The target is CRISPR system Cascade subunit CasB, from Actinomycetes.

Target sequence: MSSDSRESRFYWTRHTTGDGRWIRAGDGNGMPPGADLAKLRRGLGREPGDVPEMWRFYTTLNREGNKTAWLAGEHDALALFALHQQSQSRPMHRAGVGLGTAVRALRNFNGDGAQKQSNDRGTPKQDRIEAVDRRFAAAATASSRSELVLHLRGLITQLRGVGQGLDYTALHKDLANWEKPEEASKIRRRWGSQYFVDRTISKPSASSAEEDQK

Starting binder: MKIINLNKLSDKEVKKLFKEFAKFFNKKHIKKMLKIFFKSRKKGYQAVIAYAEKKGKITAIALYLFKDKDKNMPDVDAYLEPKKELEIYPF

This is the structural model for those sequences.
């Protein structure tokens, strides 16, 4: 038996295979218990360690007991994951799906693959796209981890609404490193690259809605 | 969250510490947590205790063990709140 499937470092990886399916255990369907998610959501907007019900989910506490940036990032990632996973039948942790990629998919989501622009002042779809763009920009320019988490809550609520997951292991690393200016600059560039990817080389017709940013 | 490094405490000092916790929690639960700790110490595991304090009262405690096969990841082996059952976890 591989230790990887049983010794997942982070709570969100304990329940999900690498291909985005639930790891079934015992007589359950493999989904995180709703009670766990409720405890973790209490961490939104709270400092690491201030929610004792979350303590058993921390994996980055060191044996000296120091509250590190890695613990702070884990605290926020756990809370955001629990928000994201609420009322979802599929895993919202998706390895390899960066934040910018997830939000681009949200921006391009239209349900039927076609869109029509009315002569009205803005359509509901255009208003949603502009709101997604504004929230992404606000997250990418956040000056602190707590400000970033505030904007991520809004984006993740929208991602939940369309069932779009993201890589919470990658997000944890980014949250942990956000207070380091050089690291934050690299993170912003990576998220922007993911969000603004031009896919004109692949088929640029109507079938390119999810991958094409025209 | 306040944290005590148990590896720096003698058995006597640990027993004294748990006696203080017993003022705020079910004594049977505190005794069981202490038993878990001493078994872990006999195996050579490092341990810390985390506790929450509010208005002079201890409102939660968690025993973290650092086992050899989990060098970089703690297990919360036991968690306790006042008026609640002791929660024991497999790692």
């Amino acid at each position: 038996m591989s230790s990887d499937s049983r010794e997942s470092r982070f709570y969100w990886t304990r329940h999900t295979t690498g291909d985005g399916r639930w790891i079934r255990a015992g007589d359950g369907n493999g989904m995180p218990p709703g009670a766990d998610l409720a405890k973790l959501r209490r961490g939104l907007g709270r400092e690491p360690g201030d929610v004792p019900e979350m303590w058993r989910f921390y994996t980055t506490l060191n044996r000296e007991g120091n509250k590190t940036a890695w613990l702070a990032g884990e605290h926020d990632a756990l809370a955001l994951f629990a928000l994201h996973q609420q009322s979802q039948s599929r895993p919202m942790h998706r390895a390899g799906v960066g934040l910018g990629t997830a939000v681009r998919a949200l921006r391009n989501f239209n349900g039927d693959g076609a869109q029509k622009q009315s002569n009205d002042r803005g359509t509901p779809k255009q208003d949603r796209i502009e709101a997604v763009d504004r929230r992404f920009a606000a997250a990418a320019t956040a000056s602190s981890r707590s400000e970033l988490v505030l904007h991520l809550r809004g984006l993740i609520t929208q991602l939940r609404g369309v069932g779009q997951g993201l890589d919470y292991t990658a997000l944890h690393k980014d949250l942990a490193n956000w207070e380091k200016p050089e690291e934050a600059s690299k993170i912003r560039r990576r998220w922007g690259s993911q969000y603004f990817v031009d896919r004109t080389i692949s088929k640029p017709s109507a079938s390119s809605a999810e991958e094409d940013q025209k | 969250m306040k944290i005590i490094n148990l590896n720096k405490l003698s058995d006597k000092e640990v027993k004294k510490l748990f006696k203080e916790f017993a003022k705020f929690f079910n004594k049977k639960h505190i005794k069981k947590m202490l038993k878990i700790f001493f078994k872990s110490r006999k195996k050579g595991y490092q341990a810390v205790i985390a506790y929450a304090e509010k208005k002079g009262k201890i409102t939660a405690i968690a025993l973290y063990l650092f086992k050899d096969k989990d060098k970089n990841m703690p297990d919360v082996d036991a968690y306790l709140e006042p008026k609640k059952e002791l929660e024991i976890y497999p790692f």

All structures and binding outcomes here are computer predictions, not measurements.

Problem: The binder's loop residue Met73 rests against the target's Arg9, while Phe91 makes no lasting contact. What happens with Met73 to Glu and Phe91 to Ile?

Solution: Predicted binding is improved, and this candidate becomes the parent sequence. Glu73 forms a salt bridge with Arg9, despite lying near the target's like-charged Asp4. Ile91 stays off the interface. The charge pair is a plausible cause, though neither mutation is tested alone.

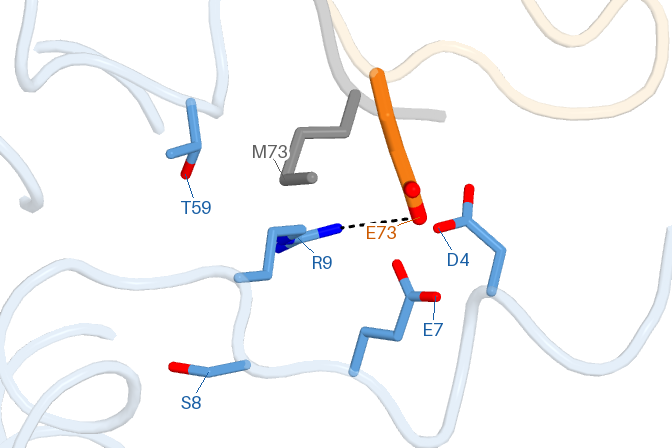
Met73 to Glu near the target's Asp4 and Arg9, with the old side chain gray, the new one orange and target residues blue. These views use one predicted model apiece and draw its polar contacts as dashes; the description keeps to bonds found in a majority of the models.

Problem: Next along the binder's loop, Pro74 lies against the target's Thr59 and Leu61. How does Pro74 to Leu fare?

Solution: It ranks lower and is dropped. Leu74 reaches Thr59 but not Leu61. Proline's rigid ring may hold the loop in a shape that fits both.

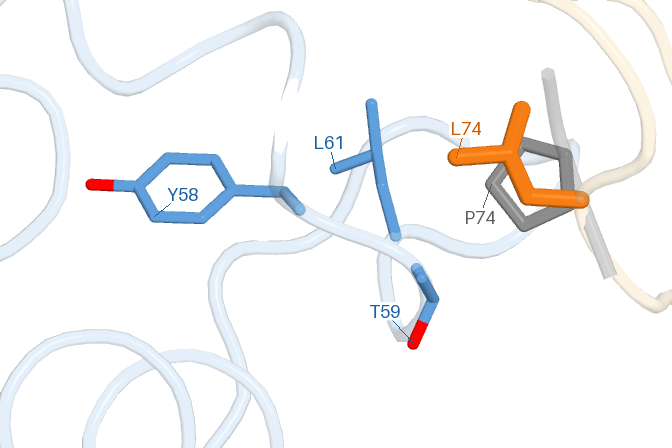
Pro74 to Leu beside the target's Thr59 and Leu61.

Problem: The binder's Tyr64 touches the target's Trp55 and Leu61 and hydrogen-bonds to the Trp55 backbone. Binder Lys71 meets target Asp4 and Arg63, and binder Val76 meets target Arg56. What comes of Tyr64 to Gln, Lys71 to Asp and Val76 to Ile?

Solution: Predicted binding is essentially unchanged, so the parent sequence stays. Gln64 only grazes the target and Ile76 loses contact, but Asp71 forms a salt bridge with the target's Arg9, and the binder's Glu73 gains one with Arg14. The new charge pairs may offset the lost packing.

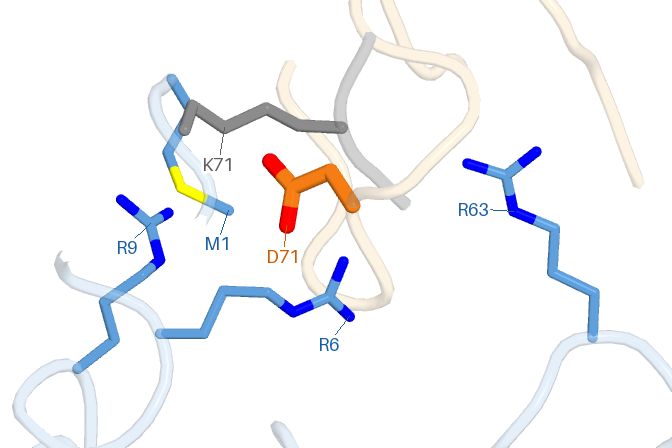
Lys71 to Asp near the target's Arg6, Arg9 and Arg63, with the old binder overlaid on the new pose.

Problem: Ala62, on the binder's third strand, sits against the target's Trp55. What does Ala62 to Asn do?

Solution: The candidate ranks far lower and is discarded. Asn62 just brushes Trp55 and Arg56, and the binder's Val76 loses Arg56. In this sequence, a larger polar group seems to disturb the fit.

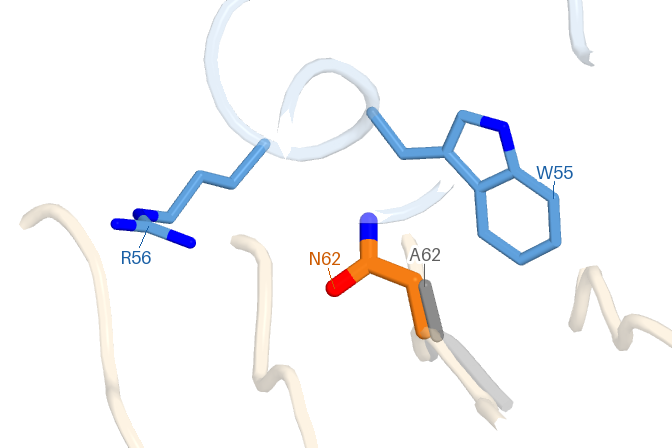
Ala62 to Asn beside the target's Trp55 and Arg56.

Problem: On the same binder strand, Phe66 covers the target's Leu61, Asn62 and Arg63, while loop residue Lys69 skims Arg63. What follows from Phe66 to Gln with Lys69 to Arg?

Solution: Predicted binding is sharply reduced, and neither is kept. Gln66 hardly reaches Arg63, and Arg69 finds no steady partner. Losing the broad aromatic face is the likelier cause, since Lys69 has little contact to lose.

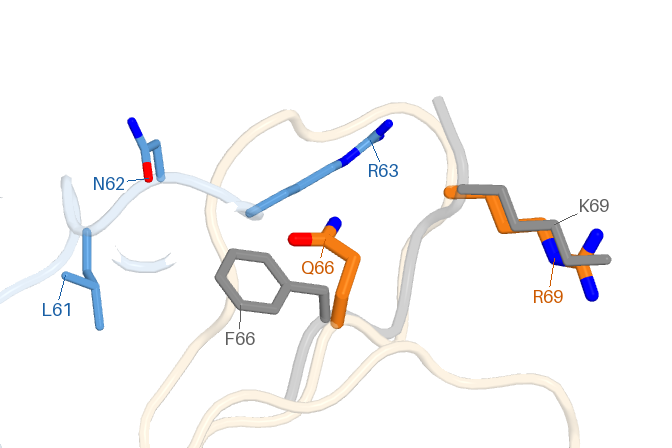
Phe66 to Gln and Lys69 to Arg near the target's Leu61, Asn62 and Arg63.

Problem: On the binder's second strand, Val48 contacts the target's Leu61 and Arg63, and Ala52 contacts Trp55. Where do Val48 to Ser and Ala52 to Met leave the design?

Solution: It ranks about level with the parent sequence, which stays. Ser48 trades packing for a hydrogen bond to the Arg63 backbone, and Met52 spreads across the target's Asp50, Pro52 and Trp55. Both may be tolerated, or their effects may cancel.

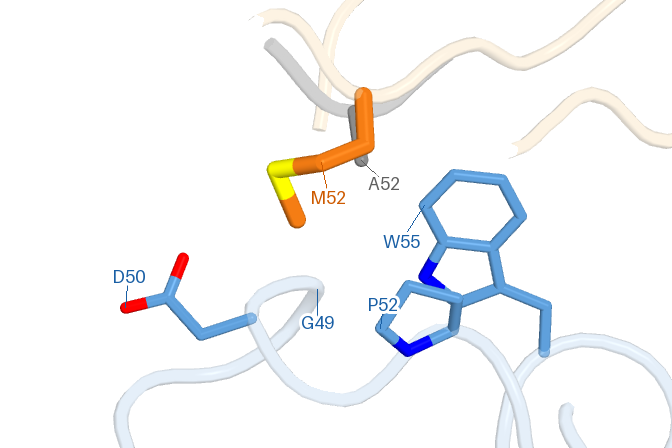
Ala52 to Met among the target's Asp50, Pro52 and Trp55.

Problem: The binder's Ala50 and Ala60 both touch the target's Trp55, and Ala60 also meets Pro52. What is the effect of Ala50 to Ser and Ala60 to Val?

Solution: This pair ranks much lower and is set aside. Both residues keep their partners, so the contacts don't explain the drop. The space around the tryptophan may be too tight or too nonpolar for these replacements.

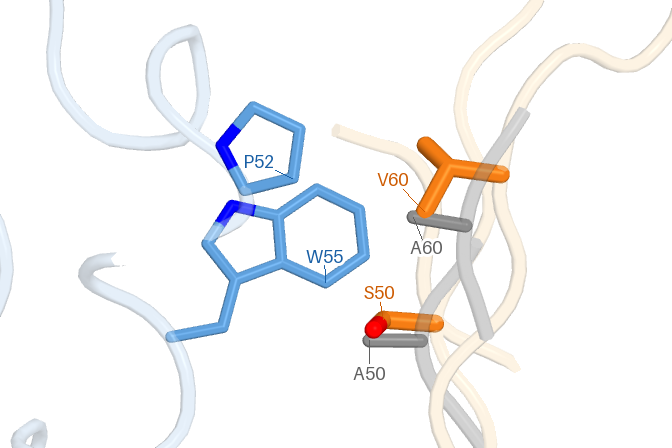
Ala60 to Val and Ala50 to Ser by the target's Pro52 and Trp55.

Problem: The binder's Ala50 puts its methyl against the target's Trp55, and binder Glu81 lies near the target's like-charged Glu53. How about Ala50 to Gly with Glu81 to Thr?

Solution: A large fall in predicted binding rules them out. Thr81 removes the like-charge pairing but makes no stable contact. Gly50 scarcely touches Trp55, and the binder's Ala62 loses it too. Glycine probably leaves a gap and loosens the strand, though its effect is not isolated.

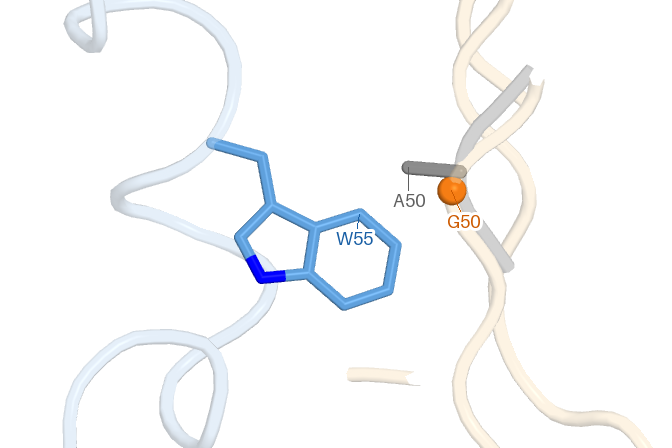
Ala50 to Gly beside the target's Trp55.

Problem: The binder's Tyr64 lies on the target's Trp55 and Leu61, with a hydrogen bond to the Trp55 backbone. What does Tyr64 to Asp do by itself?

Solution: It ranks far lower and is not kept. The model cannot place the binder reliably, so the new contacts are unknown. Since glutamine is tolerated here alongside other mutations, the trouble may be a short, charged side chain on a nonpolar patch, beyond the loss of the ring.

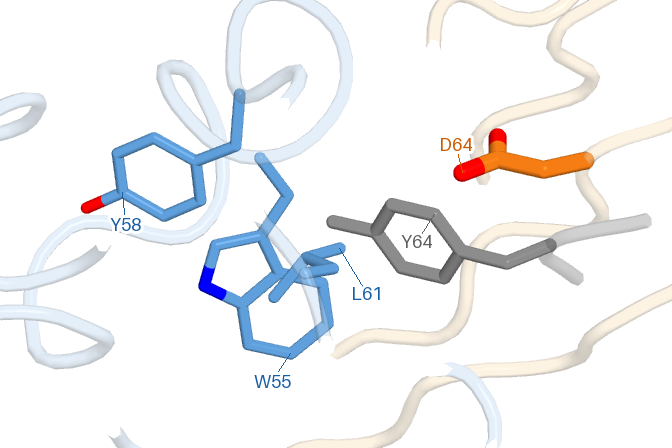
Tyr64 to Asp with the target's Trp55, Tyr58 and Leu61.

Problem: The binder's Ile3 touches the target's Gly65 and Lys67, its Ala62 touches Trp55, and its Tyr89 touches Arg56. What results from Ile3 to Leu, Ala62 to Asn and Tyr89 to Phe?

Solution: The candidate ranks higher, and all three enter the parent sequence. Leu3 now contacts the target's Leu61, Gly65 and Asn66, the binder's Asn62 packs against Trp55, and Phe89 keeps Arg56. The binder's Asn72 also gains a hydrogen bond to the target's Glu64. Ala62 to Asn alone ranks far lower, so its companions apparently compensate for it or help it fit.

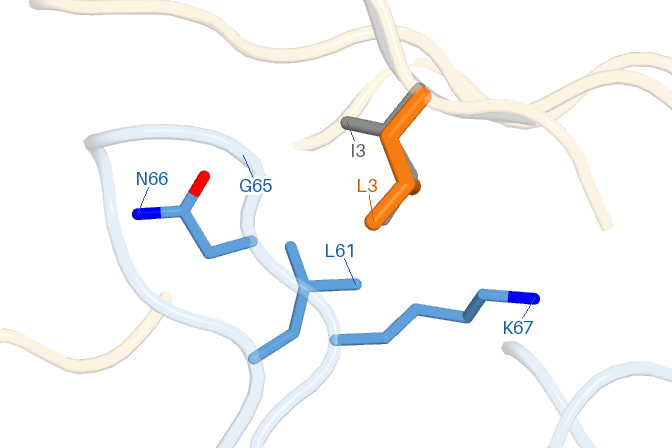
Ile3 to Leu beside the target's Leu61, Gly65, Asn66 and Lys67.

Problem: The binder's Ala50 rests on the target's Trp55, its Tyr51 grazes that residue, and its Lys69 grazes Arg63. How do Ala50 to Asn, Tyr51 to Met and Lys69 to Glu perform?

Solution: Predicted binding is greatly reduced, no dependable pose emerges, and the set is dropped. Suspicion falls on position 50, since serine and glycine there also accompany steep drops, but the other mutations could contribute.

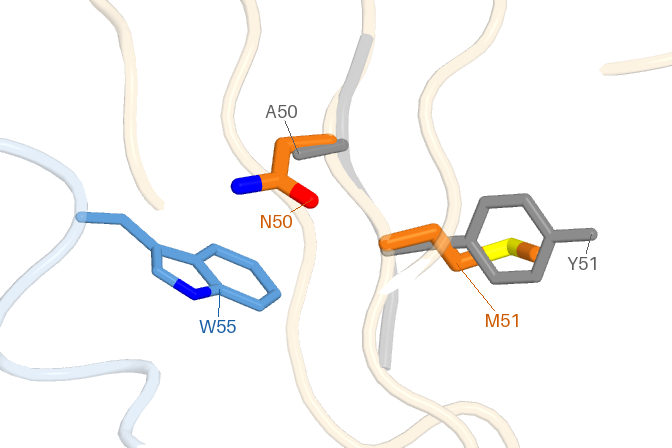
Ala50 to Asn and Tyr51 to Met near the target's Trp55.

Problem: Lys84 sits in a binder loop with no sustained target contact. What happens with Lys84 to Gly?

Solution: It ranks lower, so lysine stays. Gly84 also makes no contact, although the binder's Asn72 loses its hydrogen bond to the target's Glu64. Local contacts offer no explanation; added loop flexibility is one possibility.

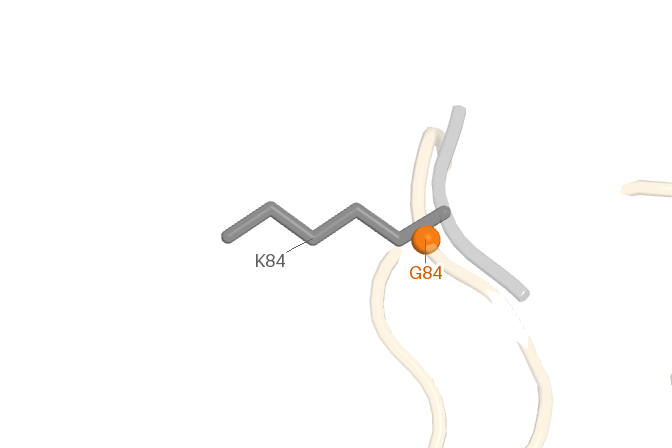
Lys84 to Gly, with no target residue close enough to draw.

Problem: The binder's Lys71 now holds the target only through a backbone hydrogen bond to Arg63. What does Lys71 to Arg bring?

Solution: Predicted binding is improved, giving a new parent sequence. Arg71 keeps that bond, lies against the target's Arg6 and hydrogen-bonds to the Ser5 backbone. The binder's Glu73 exchanges its Arg9 salt bridge for a hydrogen bond to Ser8 and packing on Thr59. The charge is the same, so arginine's reach and extra hydrogen-bond donors probably make the difference.

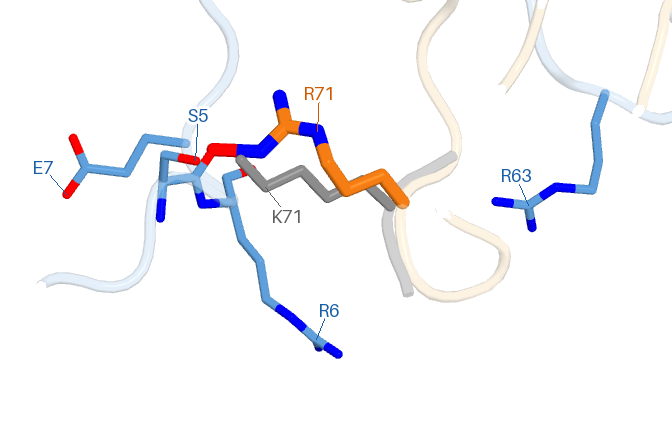
Lys71 to Arg with the target's Ser5, Arg6 and Arg63.

Problem: The binder's Arg71 links the target's Ser5, Arg6 and Arg63. Binder Asp70 brushes Arg6, and binder Asp77 touches Arg56. What comes of Asp70 to Glu, Arg71 to Gln and Asp77 to Glu?

Solution: Together they rank far lower and are rejected. Glu77 keeps Arg56 and Glu70 skims Arg63, but Gln71 holds nothing steadily. The binder's Gln46 also loses its hydrogen bond to Arg63. Removing the arginine looks like the main cost.

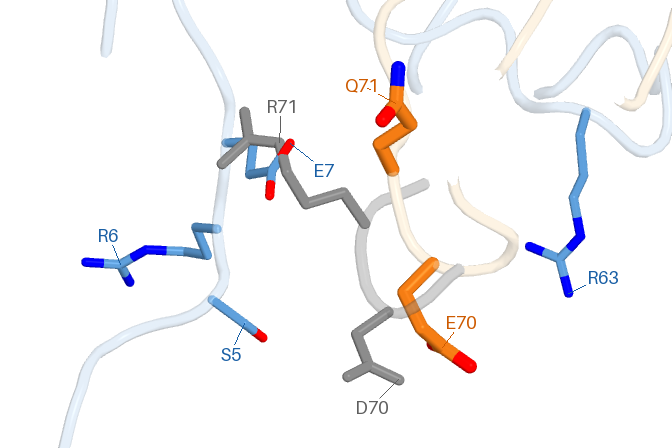
Arg71 to Gln and Asp70 to Glu near the target's Ser5, Arg6 and Arg63.

Problem: The binder's Tyr51 lightly touches the target's Trp55, while its Arg71 spans Ser5, Arg6 and Arg63. How do Tyr51 to Ile and Arg71 to Thr compare?

Solution: Predicted binding is strongly reduced, and the parent sequence stands. Ile51 remains marginal. Thr71 keeps the backbone bond to Arg63 but appears too short for Ser5 and Arg6. That again points to arginine, although Tyr51 may matter for the binder's fold.

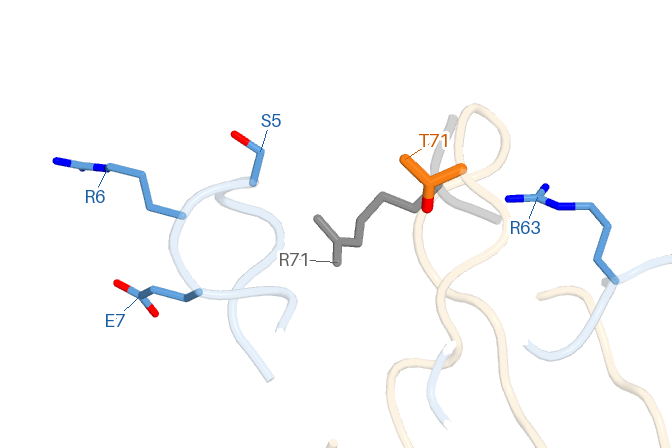
Arg71 to Thr with the target's Ser5, Arg6 and Arg63.

Problem: Gln46, on the binder's second strand, hydrogen-bonds to the target's Arg63. What does Gln46 to Pro do?

Solution: The ranking barely moves, and glutamine is retained. Pro46 packs against Arg63 instead, while the binder's Asn72 gains a hydrogen bond to it. The original bond seems replaceable.

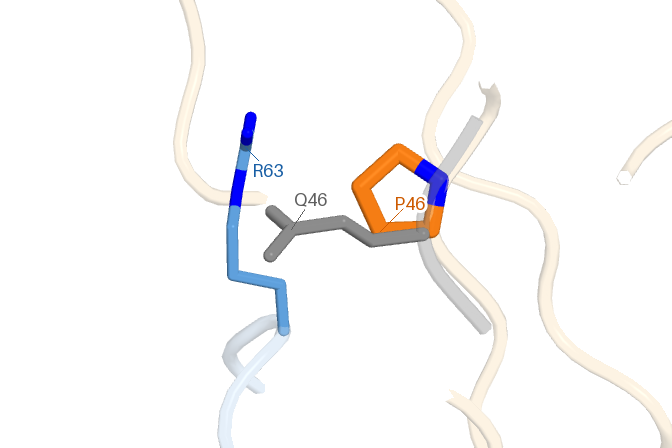
Gln46 to Pro beside the target's Arg63.

The best design carries Ile3 to Leu, Ala62 to Asn, Lys71 to Arg, Met73 to Glu, Tyr89 to Phe and Phe91 to Ile. It ranks far higher than the start, and its interface is predicted with confidence.

Final binder: MKLINLNKLSDKEVKKLFKEFAKFFNKKHIKKMLKIFFKSRKKGYQAVIAYAEKKGKITAINLYLFKDKDRNEPDVDAYLEPKKELEIFPI

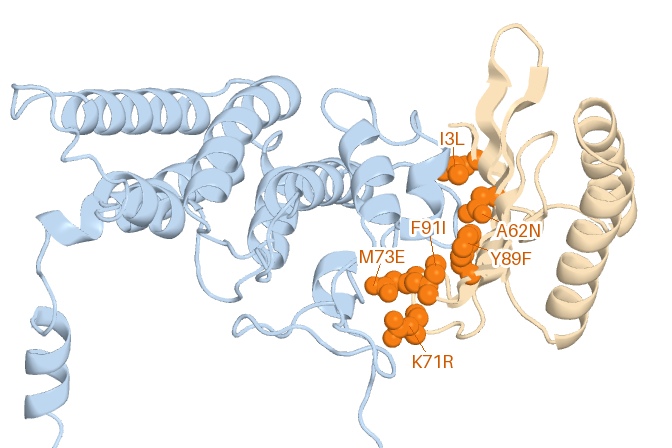
The final complex, with the target pale blue, the binder pale orange and the changed side chains as orange spheres.

The predictions favor a binder that fits closely around the target's Trp55 and covers its loop from Leu61 to Lys67. Against Trp55, they favor alanine at binder positions 50 and 60, though neither is varied alone, and tyrosine at 64. Position 52 can take something larger, and asparagine at 62 depends on the surrounding sequence. Along the target's loop, they favor nonpolar surface from the binder's Leu3, Phe66 and Pro74.

Toward the target's N-terminus, the preference is for polar partners: a long arginine at binder position 71 to reach Ser5 and Arg6, and glutamate at 73 near Ser8 and Arg9. The changes to avoid are aspartate at binder position 64, leucine at 74, glycine at 84 and, on the evidence of combined mutations, replacing Ala50 or Phe66 or shortening Arg71.